Designing a minibinder against a Gimesia DUF2141 protein

A phenylalanine on a loop is the landmark of this site on the DUF2141 domain-containing protein from Gimesia. Nearby lie several prolines, a lysine and an arginine. A 63-residue helical minibinder is modelled against this surface. Every structure and every change in binding described here is computed, not measured.

Target sequence: MVWQKNIYTLAHHSLFASKPLLTIKSRKELTMLTRLLNRSFYLTIFSTCLLAQTSYAEENQSSLTVEVGSIPSEGAIITVILFKDPKAFTPKMATSDREKWKGYHSVVDNKSRAGNSIVTFDKLVPGDYSVFVYCDLNSNKKLDTKFPGIPIEPIGTSNNIVPPRQRPTWNNTKIRLVPGKNTNKIKLISVSR

Starting binder: MIEELRAMTERDFELAYSSGGLEDELNEAIERGELTEEEVDEAYRRQAPKLREPYRAWRRSRA

Backbone model:
């Protein structure tokens, strides 16, 4: 009984007397565990930050798909102009040389089939935008007009503001883009016929 | 250019206006000396009276 109690006491004290060894080993293991936990912690934080950043980017970014209809001919080039600045909204810009264009957000030229075409703008800041579209029938990268600025090529806007019934303005053409996917349908019209 | 202006119908004025470039085109023609302010105002009075005051307001807003 006494020697067994001493053995259990020694084993028990050896476990608790391993406190210095456990403390020394625990310091090395704690240092190593701290290094491993820090690396795991950095990897976990880094992965969590990357996932949150990716999720944040998707939620706080808009895409806009513009469906352009009433395209009059096969192989027509559809020019879609995106405006973000209310002061810069001007369809007249399309009548000048492309290199002189100022104040628009982005532009896409798309060779299309007759009938319909689809253009997508990605990585947009959510908010208000306006869209102007023209069909470039002669591939000169301009909206062709006759004096004093009457389009002779088909045009369209967001919210389908139809000349001459209404003049396109920032306020009547603007569309609100929410985070994620947005779609806007635009019909081309021939205004000079 | 004055002959082109005088030949415009009311529909031509409305199309040019609603296409968003009319006022700038006419103002630039005046600045180049191709038209006078009176010629433009007369064309509005005779051919597109509904657009005359919008044009005059536009010119005032640029001053």
């Amino acid at each position: 009984m006494v020697w067994q109690k001493n053995i259990y006491t020694l084993a028990h004290h050896s476990l608790f007397a391993s406190k210095p060894l456990l403390t020394i080993k625990s310091r090395k293991e704690l240092t190593m565990l701290t290094r491993l936990l820090n690396r795991s912690f950095y990897l976990t934080i880094f992965s969590t930050c990357l996932l949150a950043q990716t999720s944040y980017a998707e939620e706080n970014q808009s895409s806009l798909t513009v469906e352009v209809g009433s395209i009059p001919s096969e192989g027509a080039i559809i020019t879609v102009i995106l405006f973000k600045d209310p002061k810069a909204f001007t369809p007249k810009m399309a009548t000048s040389d492309r290199e002189k264009w100022k104040g628009y957000h982005s532009v896409v030229d798309n060779k299309s089939r007759a009938g319909n075409s689809i253009v997508t703008f990605d990585k947009l800041v959510p908010g208000d935008y306006s869209v102007f579209v023209y069909c470039d029938l002669n591939s000169n990268k301009k909206l062709d007009t006759k004096f004093p600025g009457i389009p002779i090529e088909p045009i369209g806007t967001s919210n389908n503001i139809v000349p001459p019934r209404q003049r396109p303005t920032w306020n009547n053409t603007k569309i609100r883009l929410v985070p994620g996917k947005n779609t806007n349908k635009i019909k081309l019209i021939s205004v000079s016929r | 250019m004055i002959e082109e202006l005088r030949a415009m119908t009311e529909r031509d004025f409305e199309l040019a206006y609603s296409s968003g470039g009319l006022e700038d085109e006419l103002n630039e023609a005046i600045e180049r000396g191709e038209l006078t302010e009176e010629e433009v105002d007369e064309a509005y009075r005779r051919q597109a009276p509904k657009l005359r005051e919008p044009y005059r307001a536009w010119r005032r807003s640029r001053a």

At the start, the target's Phe147 touches the binder's Met1, Glu4, Leu5, Met8 and Leu26. The binder's second helix lies across two target loops, while its third forms salt bridges to the target's Lys92 and Arg167. Each step makes substitutions in the working design, the best binder so far, and is judged against it.

Step 1. The predicted outcome of S18N is a gain in binding. In the second helix, serine touches the target's Pro163, Pro164 and Arg167. Asparagine keeps these contacts, adds Gln166 and hydrogen-bonds to the backbone of Pro164 and Arg167. Its longer amide side chain probably reaches groups that serine cannot. The substitution is kept.

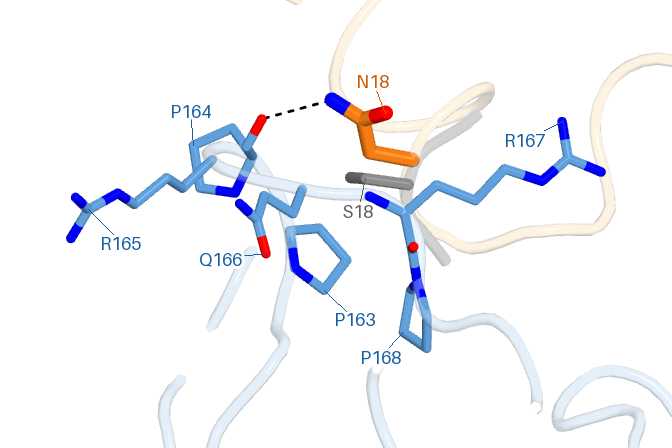
S18N, with the old side chain in gray, the new in orange and target residues Pro163 to Pro168 in blue. These views use one predicted model apiece and draw its polar contacts as dashes; the description keeps to bonds found in a majority of the models.

Step 2. With E25R, the binder is predicted to hold the target more loosely. Arginine, in the third helix, still touches the target's Pro148 and Gly149, but glutamate's salt bridge to Lys92 is gone, as is a hydrogen bond from the binder's Asn18. Placing a positive charge near a lysine is a likely cause, and Glu25 stays.

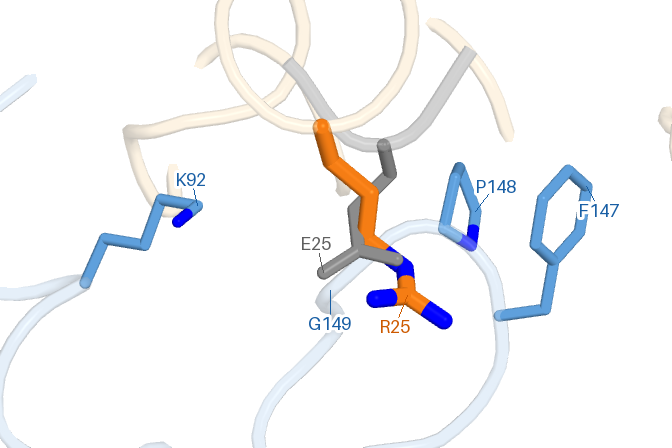
E25R beside the target's Lys92, Pro148 and Gly149.

Step 3. M8L+N18M is an affinity-enhancing change in the model. Leucine at loop position 8 touches the target's Pro148, as methionine did. Met18 gives up asparagine's hydrogen bonds and meets a nonpolar set of target residues: Ile155, Pro163, Pro168 and Ile189. The binder's Asp12 also picks up the target's Ile150. This step cannot divide the credit, and both substitutions carry forward.

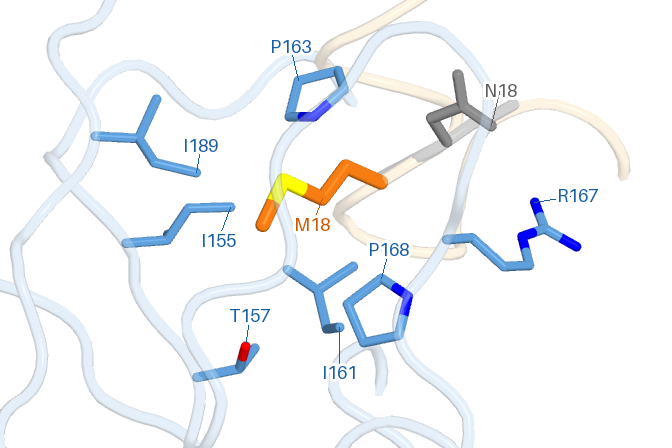
N18M among the target's Ile155, Pro163, Pro168 and Ile189.

Step 4. E25D against the working design is about a tie in predicted binding. In this comparison glutamate touches only the target's Pro148, while aspartate adds Phe147 and a hydrogen bond to the Gly149 backbone. The extra contacts bring no clear benefit, so the shared negative charge may matter more. Glu25 remains.

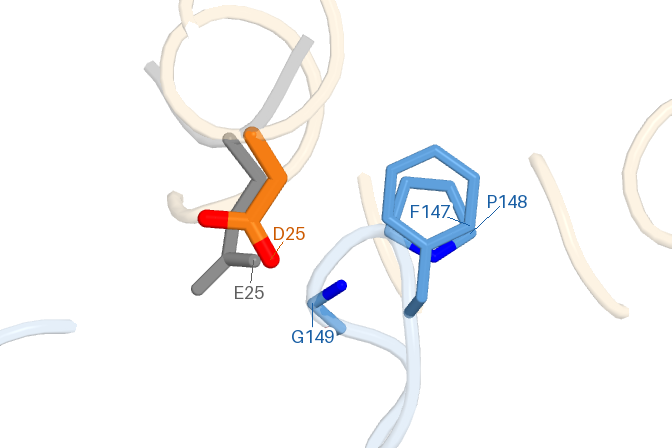
E25D next to the target's Phe147, Pro148 and Gly149.

Step 5. A16L is computed to lower affinity. In the second helix, alanine touches the target's Gly149 and Ile150, whereas leucine touches Pro148 and Ile150. The binder's Leu8 and Leu22 both lose Pro148, suggesting that the larger side chain crowds its neighbours. New contacts elsewhere, including a salt bridge from binder Asp12 to target Lys146, do not compensate. Ala16 stays.

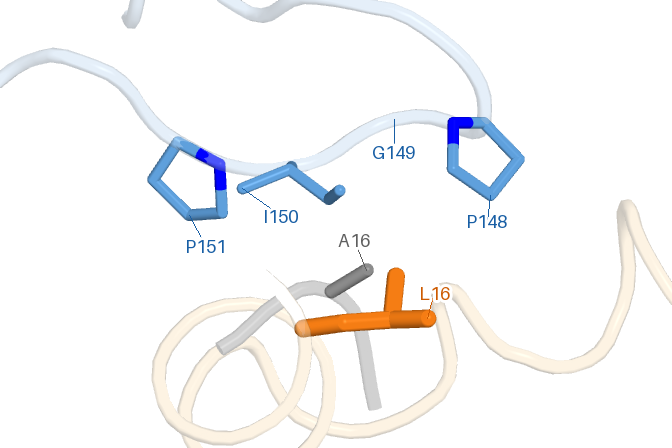
A16L against target residues Pro148 to Pro151.

Step 6. The outcome of G21L is a large gain in predicted binding. Glycine, in the third helix, only grazes the target's Lys92 and Pro148. Leucine reaches Pro91, Lys92 and Thr95 on a target helix, along with Gly149 and Pro151 on the neighbouring loop. It probably fills an empty space with nonpolar surface, and may also steady the binder's helix. Leu21 joins the working design.

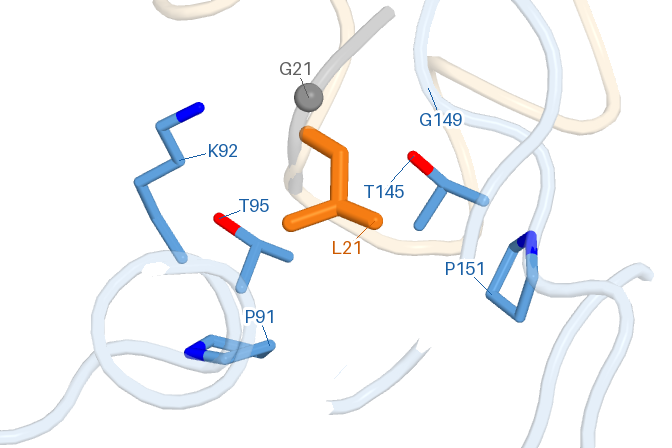
G21L with the target's Pro91, Lys92, Thr95, Gly149 and Pro151.

Step 7. With L5I+G20Y, the binder is expected to bind far more loosely. Beforehand, Leu5 in the first helix rests on the target's Phe147, and Gly20 in a loop just brushes Arg167. The variant cannot be placed reliably on the target, so contacts cannot explain the loss or single out either substitution. Both are dropped.

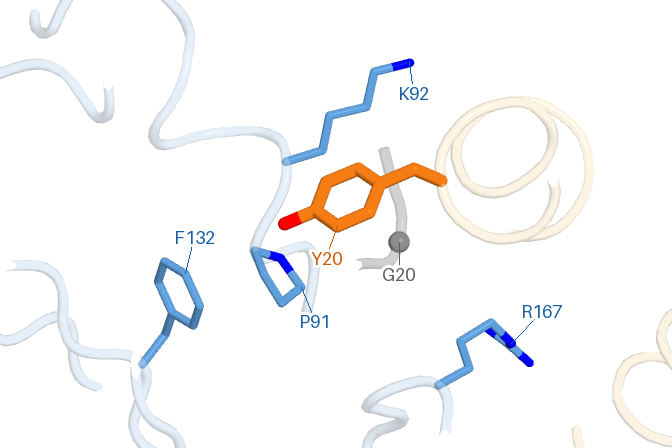
G20Y with the target's Pro91, Lys92, Phe132 and Arg167.

Step 8. L15Y is an affinity-reducing change in the model. Leucine, in the second helix, sits against the target's Ile150, Pro164 and Val191. Tyrosine keeps Val191 but otherwise moves to Pro163, Ile189 and Ser190, hydrogen-bonding to the Ser190 backbone. The whole binder shifts, and its Leu8 loses the target's Phe147. The ring seems too large for the original fit, and Leu15 is retained.

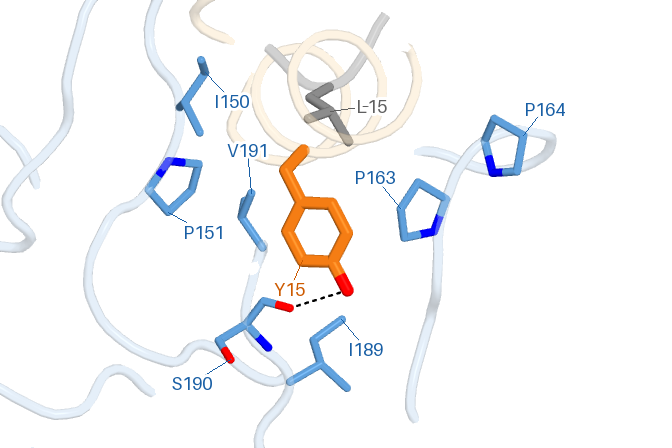
L15Y near the target's Ile150, Pro164, Ser190 and Val191.

Step 9. Between M1I and the working design, the predicted advantage goes to the working design. Either side chain at the binder's first position touches the target's Phe147, so the contacts do not explain the difference. Met1 stays.

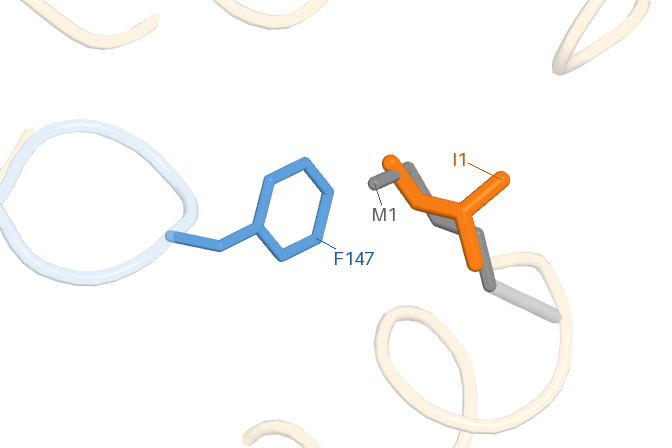
M1I beside the target's Phe147.

Step 10. The L15S binder is predicted to bind more loosely than the working design. Serine keeps the target's Ile150 but loses Pro164 and Val191. A small polar group probably leaves this nonpolar patch poorly covered. With tyrosine also falling short, position 15 appears to suit a medium-sized hydrophobic residue, and leucine stays.

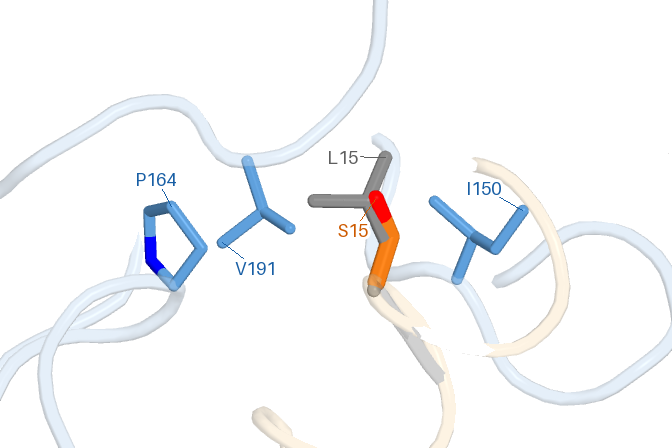
L15S with the target's Ile150, Pro164 and Val191.

Step 11. L8V leaves predicted binding roughly on par with the working design. Valine touches the target's Phe147 and Pro148 just as leucine does, so a shorter branched side chain seems sufficient in this loop. With no clear gain, Leu8 remains.

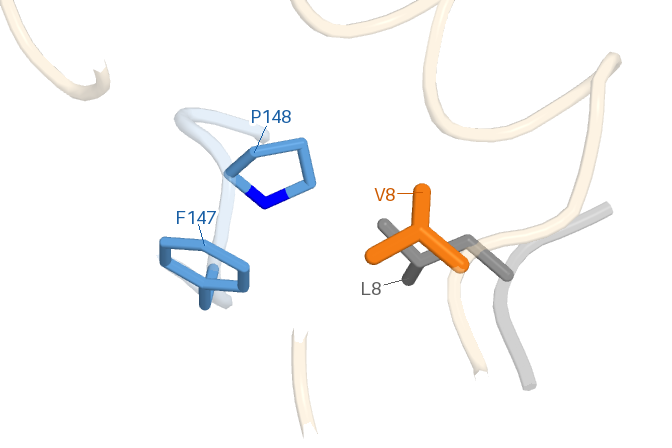
L8V against the target's Phe147 and Pro148.

Step 12. E25Y is computed to lower affinity sharply. Tyrosine keeps the target's Pro148 and Gly149 and hydrogen-bonds to Thr145, but forfeits the Lys92 salt bridge. The binder's Leu15 and Leu21 also lose the target's Pro164 and Thr95, respectively. Lost charge and added bulk may both contribute, and the substitution is discarded.

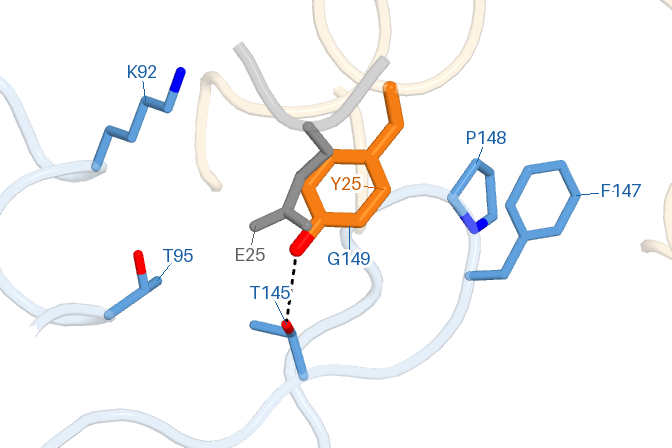
E25Y among the target's Lys92, Thr145, Pro148 and Gly149.

Step 13. The predicted outcome of M18L+L21G is a large loss of binding. In the working design, Met18 now lies against the target's Pro163, Pro164, Gln166 and Arg167, and leucine keeps those partners. Glycine at 21 gives up the packing between the target's helix and loop. Given step 6, that reversal probably explains much of the loss, though M18L is not tested alone. Neither is kept.

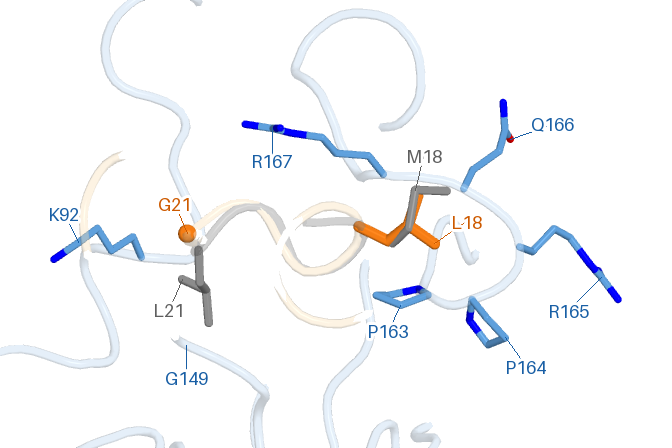
M18L+L21G with the target's Lys92, Gly149 and Pro163 to Arg167.

Step 14. With L8M, the binder is predicted to hold the target far more loosely. Both side chains touch the target's Phe147 and Pro148, so the contacts offer no explanation. Since valine is tolerated, a compact branched shape may suit this spot better than a long flexible one. This reversal isolates part of step 3 and supports keeping Leu8.

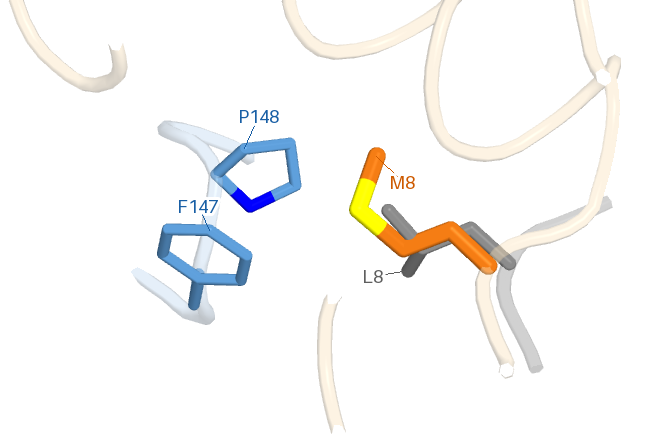
L8M beside the target's Phe147 and Pro148.

Step 15. M1A+Y17Q is a strongly affinity-reducing change in the model. Alanine loses methionine's hold on the target's Phe147. In the second helix, Tyr17 lies against the target's Arg167 and makes a backbone hydrogen bond to it, while glutamine scarcely reaches it. Either loss could matter, and both substitutions are set aside.

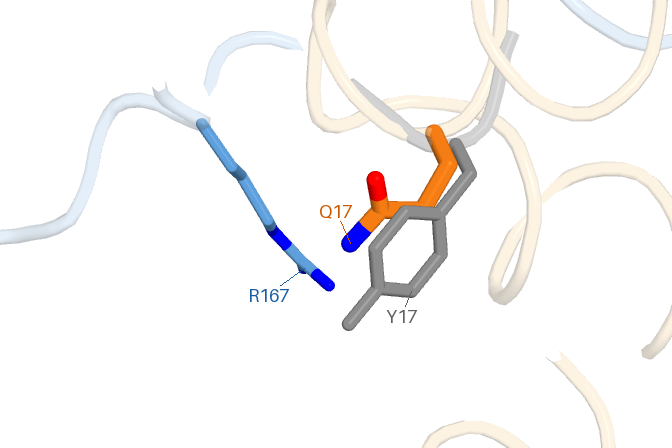
Y17Q next to the target's Arg167.

Step 16. Between E25W and the working design, predicted binding favors the working design by a wide margin. Tryptophan touches the target's Phe147 and Pro148 but loses Gly149 and the Lys92 salt bridge, and binder Leu21 slips off target Pro91. As with tyrosine, a bulky neutral ring seems a poor replacement for the acid. Glu25 stays.

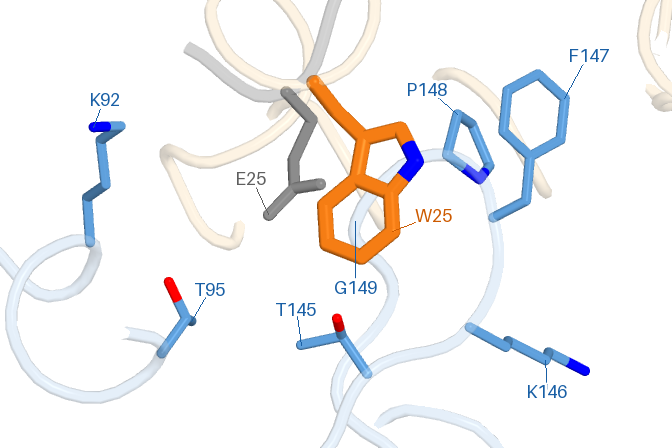
E25W near the target's Lys92, Thr95 and Thr145 to Gly149.

Step 17. The A16Y binder is expected to bind far more weakly. Alanine here touches the target's Pro148 and Gly149, and tyrosine keeps only Pro148. The binder shifts, pulling its Leu21 away from the target's Thr95 and Gly149. Together with A16L, this suggests there is little room at position 16, and alanine remains.

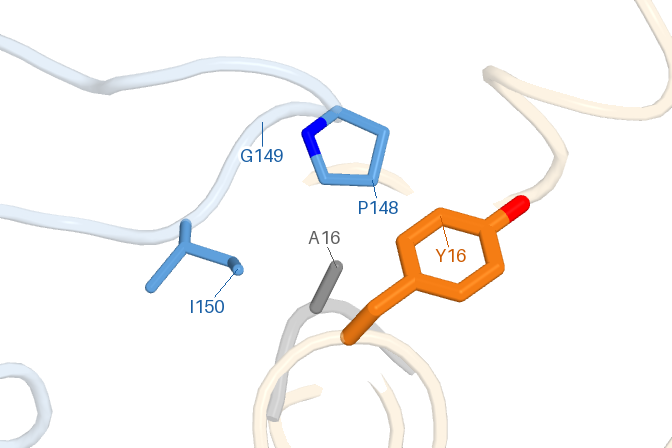
A16Y against the target's Pro148, Gly149 and Ile150.

The best design overall is the one reached in step 6, carrying M8L+S18M+G21L relative to the start. It is predicted to bind far better than the starting binder, and its interface is modelled with confidence.

Final binder: MIEELRALTERDFELAYMSGLLEDELNEAIERGELTEEEVDEAYRRQAPKLREPYRAWRRSRA

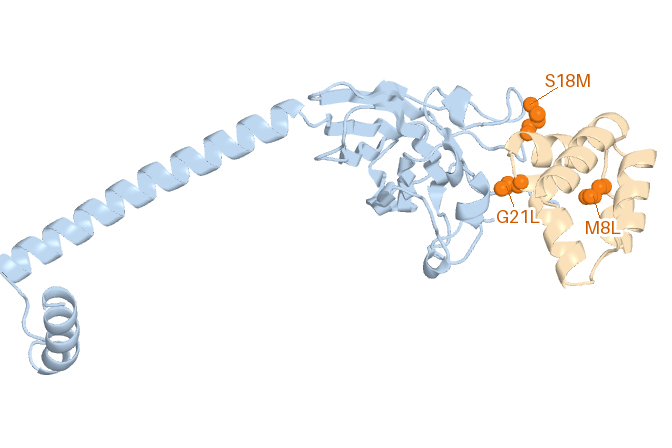
The final complex, with the target in pale blue, the binder in pale orange and the side chains changed by M8L+S18M+G21L as orange spheres.

What does this target want from a binder? The predictions favor nonpolar side chains sized to fit its proline-rich surface. The clearest cases are leucine at binder position 21, spanning the target's Pro91 and Pro151, and leucine or valine at 8, against Phe147 and Pro148. They also favor leucine at 15, a small alanine at 16, and an acid at 25, near the target's Lys92. At 18, asparagine improves on serine, while the final methionine is never tested alone. The binder's Met1 is worth keeping, and its Leu5, Tyr17 and Gly20 may be too, though these are changed only in paired substitutions.

The predictions disfavor bulk at 16, tyrosine or serine at 15, methionine at 8, glycine at 21, and a positive or aromatic residue at 25. In these models, a new hydrogen bond or salt bridge does not pay off when it comes at the cost of the surrounding packing.